# Side-chain substitutions in a minibinder against a DUF465 domain-containing protein

The target was a DUF465 domain-containing protein from Acidobacteriota.

Target sequence: MIKLSEEQVKEILYKENPEFKQLKDKHASFEARLQELLKKSRLSNEEELELHEIKKQKLILKDKMYQMIREYRETHKSE

Starting minibinder: QRIFYLNGYRIESKKLSDDNAYQLDYEYDDIGYSVEIFRDDGDWRVIVINLFTGKVSSYRYDDLSEVIDFLRDMFDFDDELLAEIFQ

Predicted complex (target, then binder):
Amino acid sequence: MIKLSEEQVKEILYKENPEFKQLKDKHASFEARLQELLKKSRLSNEEELELHEIKKQKLILKDKMYQMIREYRETHKSE
Amino acid sequence: QRIFYLNGYRIESKKLSDDNAYQLDYEYDDIGYSVEIFRDDGDWRVIVINLFTGKVSSYRYDDLSEVIDFLRDMFDFDDELLAEIFQ
């Protein structure tokens, strides 16, 4: 294989880059909390704000993780 | 032009050419992304603009299924929404 896939880069970064690992682990923690909130039939006003903030934080984390994935692929081209 | 709502977030989808180009605007309050998706020279290009920071990111994928995987992973779009966007 000449070109690294995004999934291969994610595996490499998770293993070798502590910052990426922290971003991915934090995203997983927010995902777990989101699933807890979504199981409820009714959310309080405070829980609605938390849900909104969780979705915002998950996007910020993904954006940064994809920036790291793209930068890794650019510096590790093997085409 | 199609408009979708996901838990208070507005997603506007526009097919710019037959199965070769799409524009997605993902907005709610101070959260926003502009996503342009188009076929370029046998591949797919995805241009993402973070409307908070103005950061522009460009991604290249071999096929549309990889683009769909990116959107699902990045934006938590579900399969029903993705099917509506790309049908």

All structures here were computed, and every effect on binding is a prediction drawn from them rather than a measurement.

## The binder's sheet and adjoining helix

As a result of Tyr28Val/Lys55Met/Met74Pro, predicted affinity fell sharply, and the starting design remained the current lead. Binder Tyr28 had rested against target His52, binder Lys55 had hydrogen-bonded to target Gln67, and binder Met74 had lain against target Lys62, Asp63 and Tyr66. The variant could not be placed reliably on the target. Proline may have disrupted the helix holding position 74, but no single substitution could be blamed.

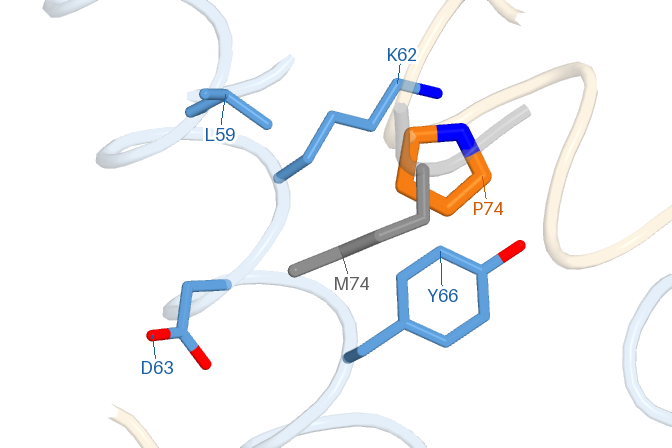
Met74Pro, overlaid on the earlier design's pose near target Leu59, Lys62, Asp63 and Tyr66, with the old side chain gray, the new one orange and target residues blue. These views use one predicted model apiece and draw its polar contacts as dashes; the text follows the consensus of the predictions, so the two can differ.

Following Asn7Ser/Ser58Pro, the binder was predicted to bind more strongly, and this variant became the current lead. In a binder loop, Ser7 only grazed target Lys55, which asparagine had contacted more fully. On the fifth strand, Pro58 settled against target Arg70, which serine had hardly reached. The proline ring may have offered a useful nonpolar surface to the arginine's long side chain, although the two substitutions were not separated.

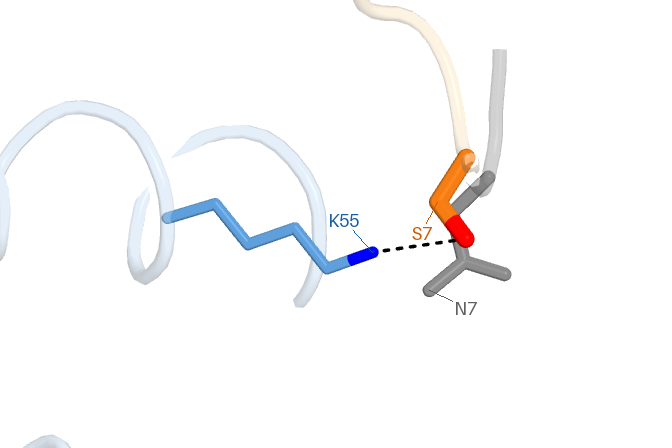
Asn7Ser beside target Lys55.

Versus the current lead, Lys55Ile/Ser57Thr/Tyr59Phe bound better in the prediction, and all three fifth-strand substitutions were carried forward. Binder Ile55 lay against target Gln67, as lysine had in the preceding model, and Phe59 kept the tyrosine's contacts with target Tyr66 and Arg70. Thr57, a methyl group larger than serine, made fuller contact with Arg70. Isoleucine and threonine both favor strands, and removing a lysine may have suited this positively charged target surface, but their shares of the gain were unknown.

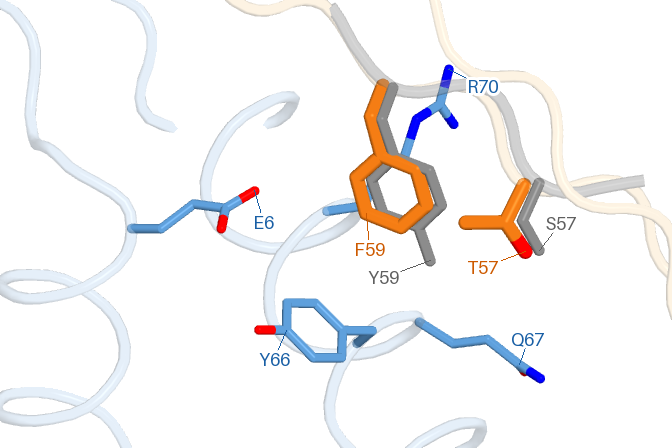
Tyr59Phe and Ser57Thr with target Glu6, Tyr66, Gln67 and Arg70.

## Loop and strand contacts along the target helix

With Tyr9Phe in place, the binder was expected to bind about as before, and the current lead was kept. Tyr9, in a binder loop, had made no consistent contact with the target. Phenylalanine just brushed target Lys55, while binder Ser7 gained contact with the same lysine. The tyrosine hydroxyl therefore appeared dispensable.

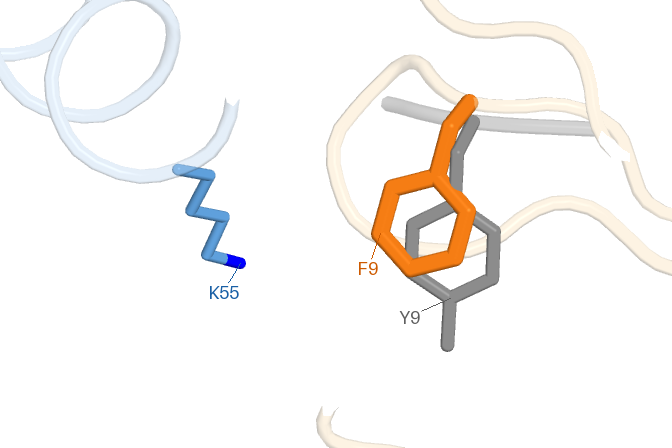
Tyr9Phe near target Lys55.

Asn50Glu/Thr57Ser/Tyr61Gln caused a large drop in predicted affinity and was discarded. Binder Asn50 had hydrogen-bonded to target Asp63, Thr57 had touched target Arg70, and Tyr61 had both lain against and hydrogen-bonded to target Glu6. No dependable arrangement of the complex emerged. A glutamate facing Asp63 would pair two negative charges, a plausible cause, though the other substitutions could also have contributed.

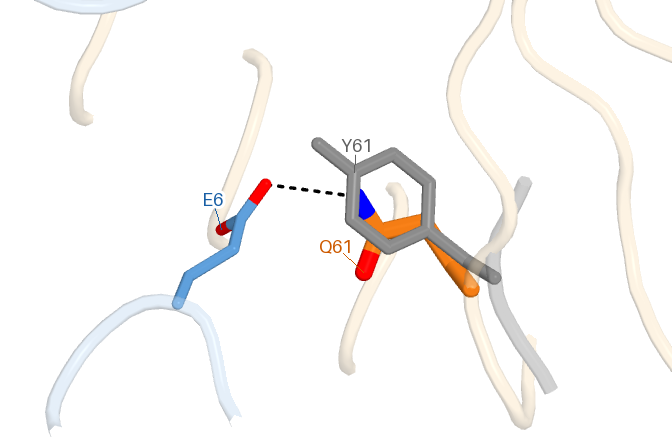
Tyr61Gln beside target Glu6.

After Tyr33Asn, modelled binding was much weaker, and the substitution was not retained. From the binder's third strand, Tyr33 had covered target Leu59 and Asp63 and formed a hydrogen bond with the aspartate. The variant's position on the target was uncertain. Asparagine can also form hydrogen bonds, but it probably lacked both the reach to Asp63 and the nonpolar surface to cover Leu59.

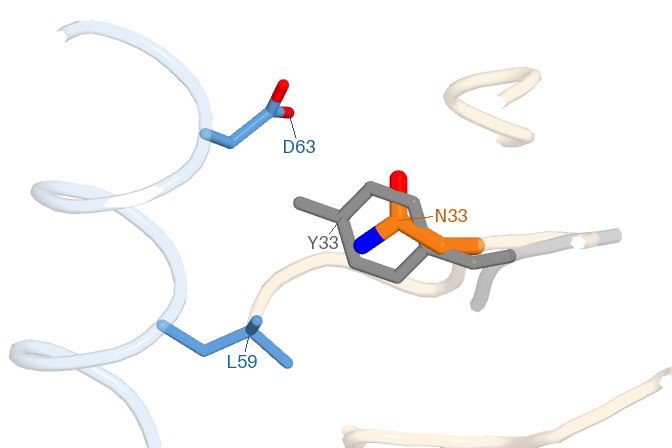
Tyr33Asn, overlaid on the earlier design's pose, with target Leu59 and Asp63.

Compared with the current lead, Tyr9Phe/Ile31Leu was predicted to bind about equally well and was not adopted. Binder Leu31 preserved the isoleucine's contacts with target Lys56 and Leu59 and extended to Ile60. Binder Phe9 and Ser7 both met target Lys55. Either aliphatic residue seemed to fit position 31, and the additional contacts brought no evident benefit.

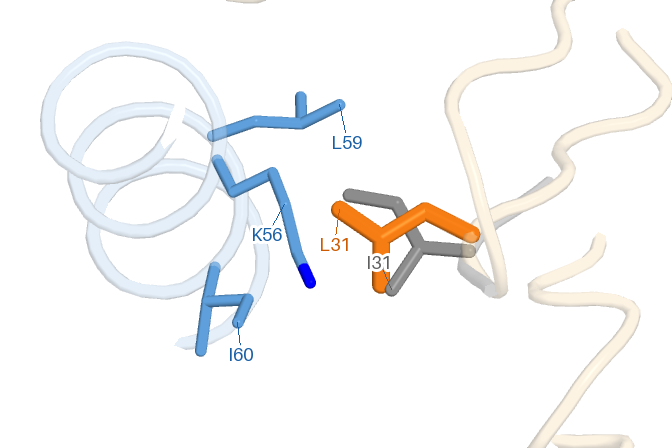
Ile31Leu with target Lys56, Leu59 and Ile60.

## The surface around target Leu59 and Tyr66

Once it carried Phe75Leu, the binder was expected to bind far less readily, so phenylalanine was kept. Phe75, on the binder's helix, had rested against target Leu59, and the variant had no well-defined binding position. Since leucine is also hydrophobic, the ring's size or shape probably mattered, either at the interface or in supporting the binder's own fold.

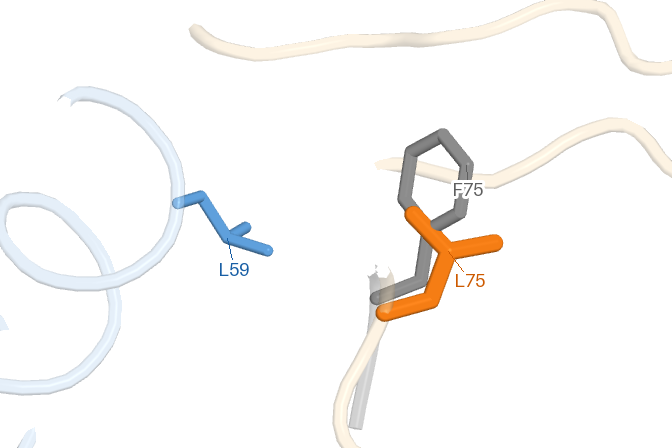
Phe75Leu beside target Leu59.

As a result of Ile31Val/Phe59Tyr/Met74Gln, computed affinity decreased steeply, and the current lead stood. Binder Ile31 had contacted target Lys56 and Leu59, binder Phe59 had contacted Tyr66 and Arg70, and binder Met74 had spanned Leu59, Asp63 and Tyr66. The variant could not be positioned with confidence. Tyrosine at binder position 59 had been compatible with a defined complex earlier, so suspicion fell more on the shorter valine or on the polar glutamine in a largely nonpolar site.

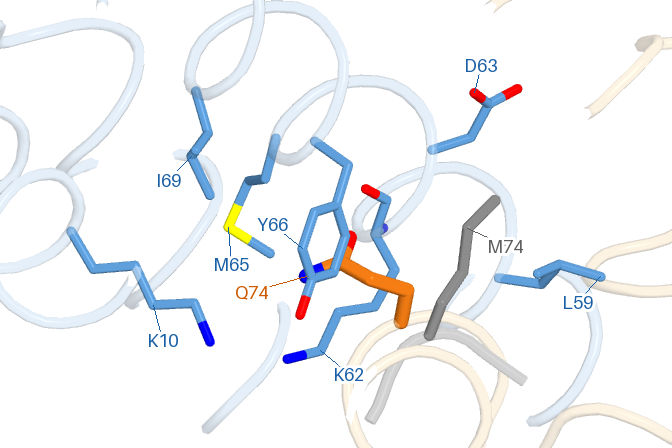
Met74Gln, overlaid on the earlier design's pose, among target Lys10, Leu59, Lys62, Asp63, Met65, Tyr66 and Ile69.

Following Tyr33Gln/Tyr61His/Met74Phe, predicted binding weakened greatly, and none of the substitutions was kept. They altered the binder tyrosines that had hydrogen-bonded to target Asp63 and Glu6, and put a rigid ring in place of the flexible methionine. The resulting complex was poorly defined. Loss of the Tyr33 ring might have sufficed, judging from Tyr33Asn, so the variant said little about phenylalanine at position 74.

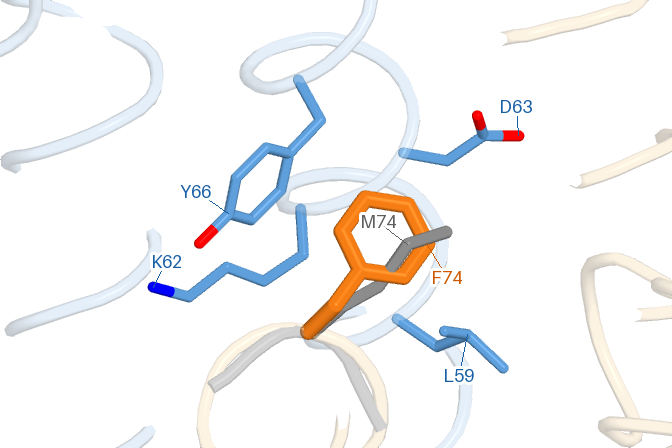
Met74Phe, overlaid on the earlier design's pose, with target Leu59, Lys62, Asp63 and Tyr66.

Against the current lead, Met74Gly bound far worse in the prediction and was set aside. Glycine removed the binder side chain that had reached target Leu59, Asp63 and Tyr66, and no reliable placement was found. This variant isolated the importance of Met74, although the loss could have reflected an unfilled space at the interface, a less stable helix, or both.

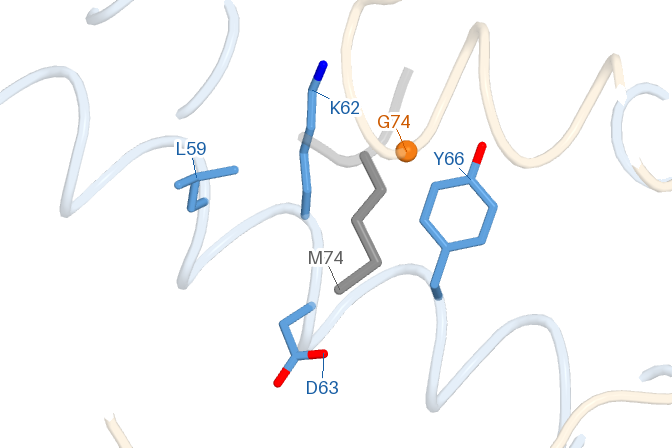
Met74Gly with target Leu59, Lys62, Asp63 and Tyr66.

## Contacts with the target's charged and polar residues

With Tyr28Glu/Asp73Pro, the binder was expected to bind much less readily, and the current lead was unchanged. Binder Tyr28 had lain along target His52, Lys55 and Lys56, hydrogen-bonding to both the side chain and backbone of His52. Binder Asp73 had formed salt bridges with target Lys10 and Lys62 and a hydrogen bond with Tyr66. The variant's placement was unresolved. Glutamate might seem suited to the nearby lysines, but it gave up the aromatic ring, while proline removed a charge and probably distorted the helix.

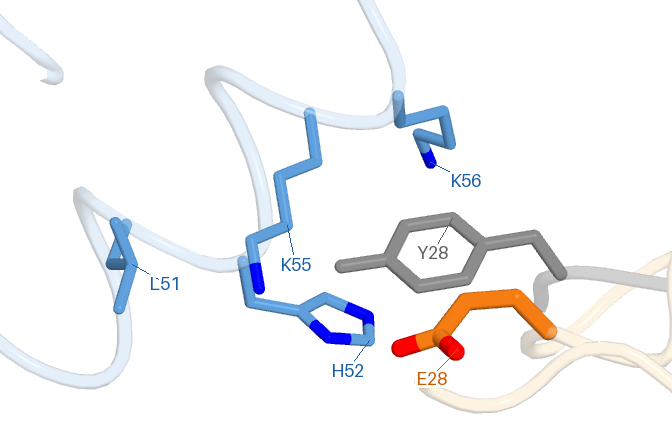
Tyr28Glu, overlaid on the earlier design's pose, with target Leu51, His52, Lys55 and Lys56.

Asp73Phe lowered predicted affinity substantially and was not carried forward. Binder Phe73 still touched target Tyr66, and its backbone hydrogen-bonded to Lys62, but both salt bridges and the hydrogen bond to Tyr66 disappeared. New salt bridges from binder Asp62 to target Lys3 and from binder Asp76 to target Lys62 did not make up the difference. A carboxylate between the two lysines appeared to be worth more than a larger hydrophobic surface.

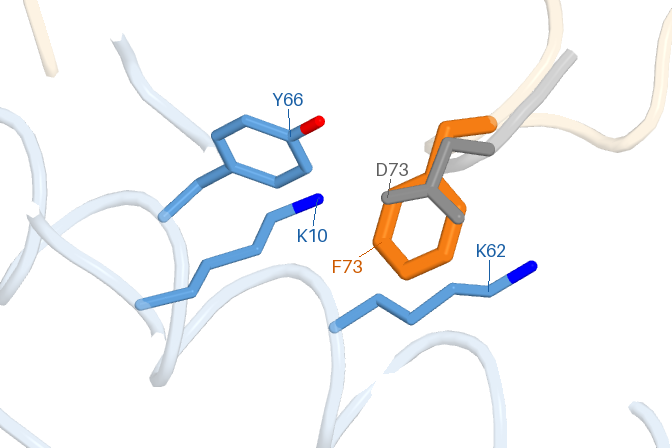
Asp73Phe with target Lys10, Lys62 and Tyr66.

## The two flanks of the interface

Following Phe59Leu, the binder was predicted to bind more strongly, and the variant became the current lead. Binder Leu59 kept the contact with target Arg70 but no longer reached Tyr66. Binder Asp73 moved its close contact from Tyr66 to Lys62 while retaining its salt bridges and hydrogen bond, and binder Pro58 lost a backbone hydrogen bond to Arg70. These contacts did not explain the gain, though a smaller side chain may have let the surfaces settle together more easily.

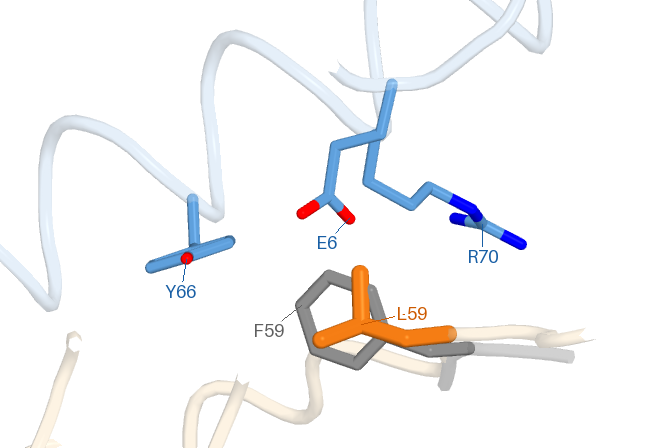
Phe59Leu with target Glu6, Tyr66 and Arg70.

Relative to this current lead, Leu59Trp/Asp73Ala was computed to bind far worse and was dropped. Binder Trp59 reached widely, to target Glu6, Tyr66, Ile69 and Arg70, but Ala73 offered only a backbone hydrogen bond to target Lys62. Binder Met74 shifted from target Leu59 to Lys62, binder Asp76 paired with that lysine, and Pro58 regained its bond to Arg70. Loss of the Asp73 carboxylate was a likely cause, as in Asp73Phe, although the tryptophan's own effect was not isolated.

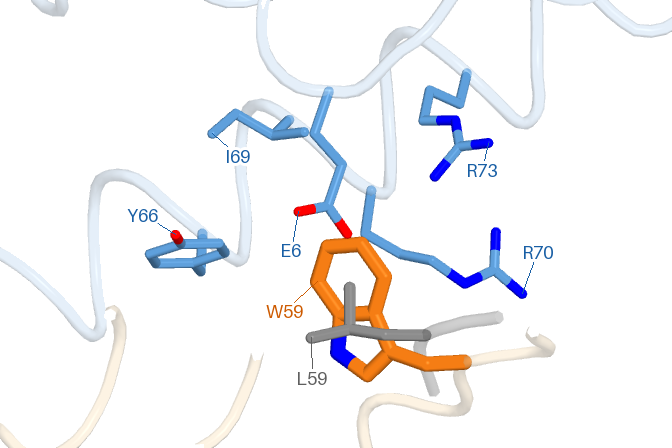
Leu59Trp with target Glu6, Tyr66, Ile69, Arg70 and Arg73.

Carrying Tyr28Asn/Tyr61Arg, the binder was expected to bind less readily, and neither substitution was kept. Binder Asn28 scarcely reached target His52, losing the tyrosine's hydrogen bonds and its contacts with Lys55 and Lys56. Binder Ser7 gained a hydrogen bond to target Lys55, and binder Tyr9 met His52. On the other flank, binder Arg61 formed a salt bridge with target Glu6, while binder Asp73 lost its bridge to Lys10. The new charge pair apparently did not offset these losses.

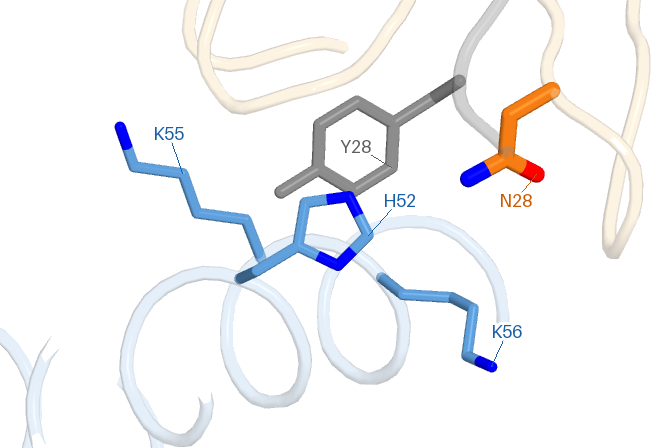
Tyr28Asn with target His52, Lys55 and Lys56.

## Requirements of the target surface

The best design overall was the Phe59Leu variant, which differed from the start by Asn7Ser/Lys55Ile/Ser57Thr/Ser58Pro/Tyr59Leu. It was predicted to bind far better than the starting design, with a confidently modelled interface.

Final minibinder: QRIFYLSGYRIESKKLSDDNAYQLDYEYDDIGYSVEIFRDDGDWRVIVINLFTGIVTPLRYDDLSEVIDFLRDMFDFDDELLAEIFQ

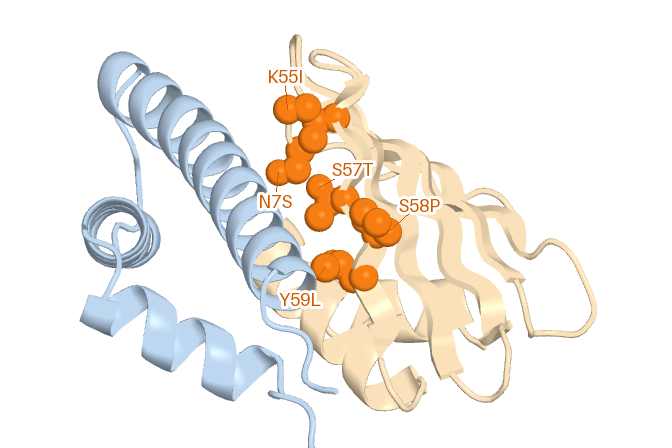
The final complex, with the target pale blue, the binder pale orange and side chains that differ from the start shown as orange spheres.

The predictions favored large, mostly nonpolar side chains around target Leu59, Asp63 and Tyr66, supplied by binder Tyr33, Met74 and Phe75. They also favored an aspartate at binder position 73, pairing with target Lys10 and Lys62. Single substitutions at each of these four positions greatly weakened predicted binding. Evidence for Tyr28 against target His52, Asn50 against Asp63 and Tyr61 against Glu6 came only from combined substitutions, but was consistent with keeping these hydrogen-bonding residues.

Facing target Gln67 and Arg70, the predictions favored compact, uncharged side chains: Ile55, Thr57, Pro58 and Leu59 of the binder, of which only the leucine was tested alone. Binder position 9 tolerated either tyrosine or phenylalanine, and position 31 appeared to accept isoleucine or leucine. The changes to avoid were shrinking the central side chains, removing the Asp73 charge and, less certainly, placing proline in the binder's helix or an acidic residue opposite target Asp63.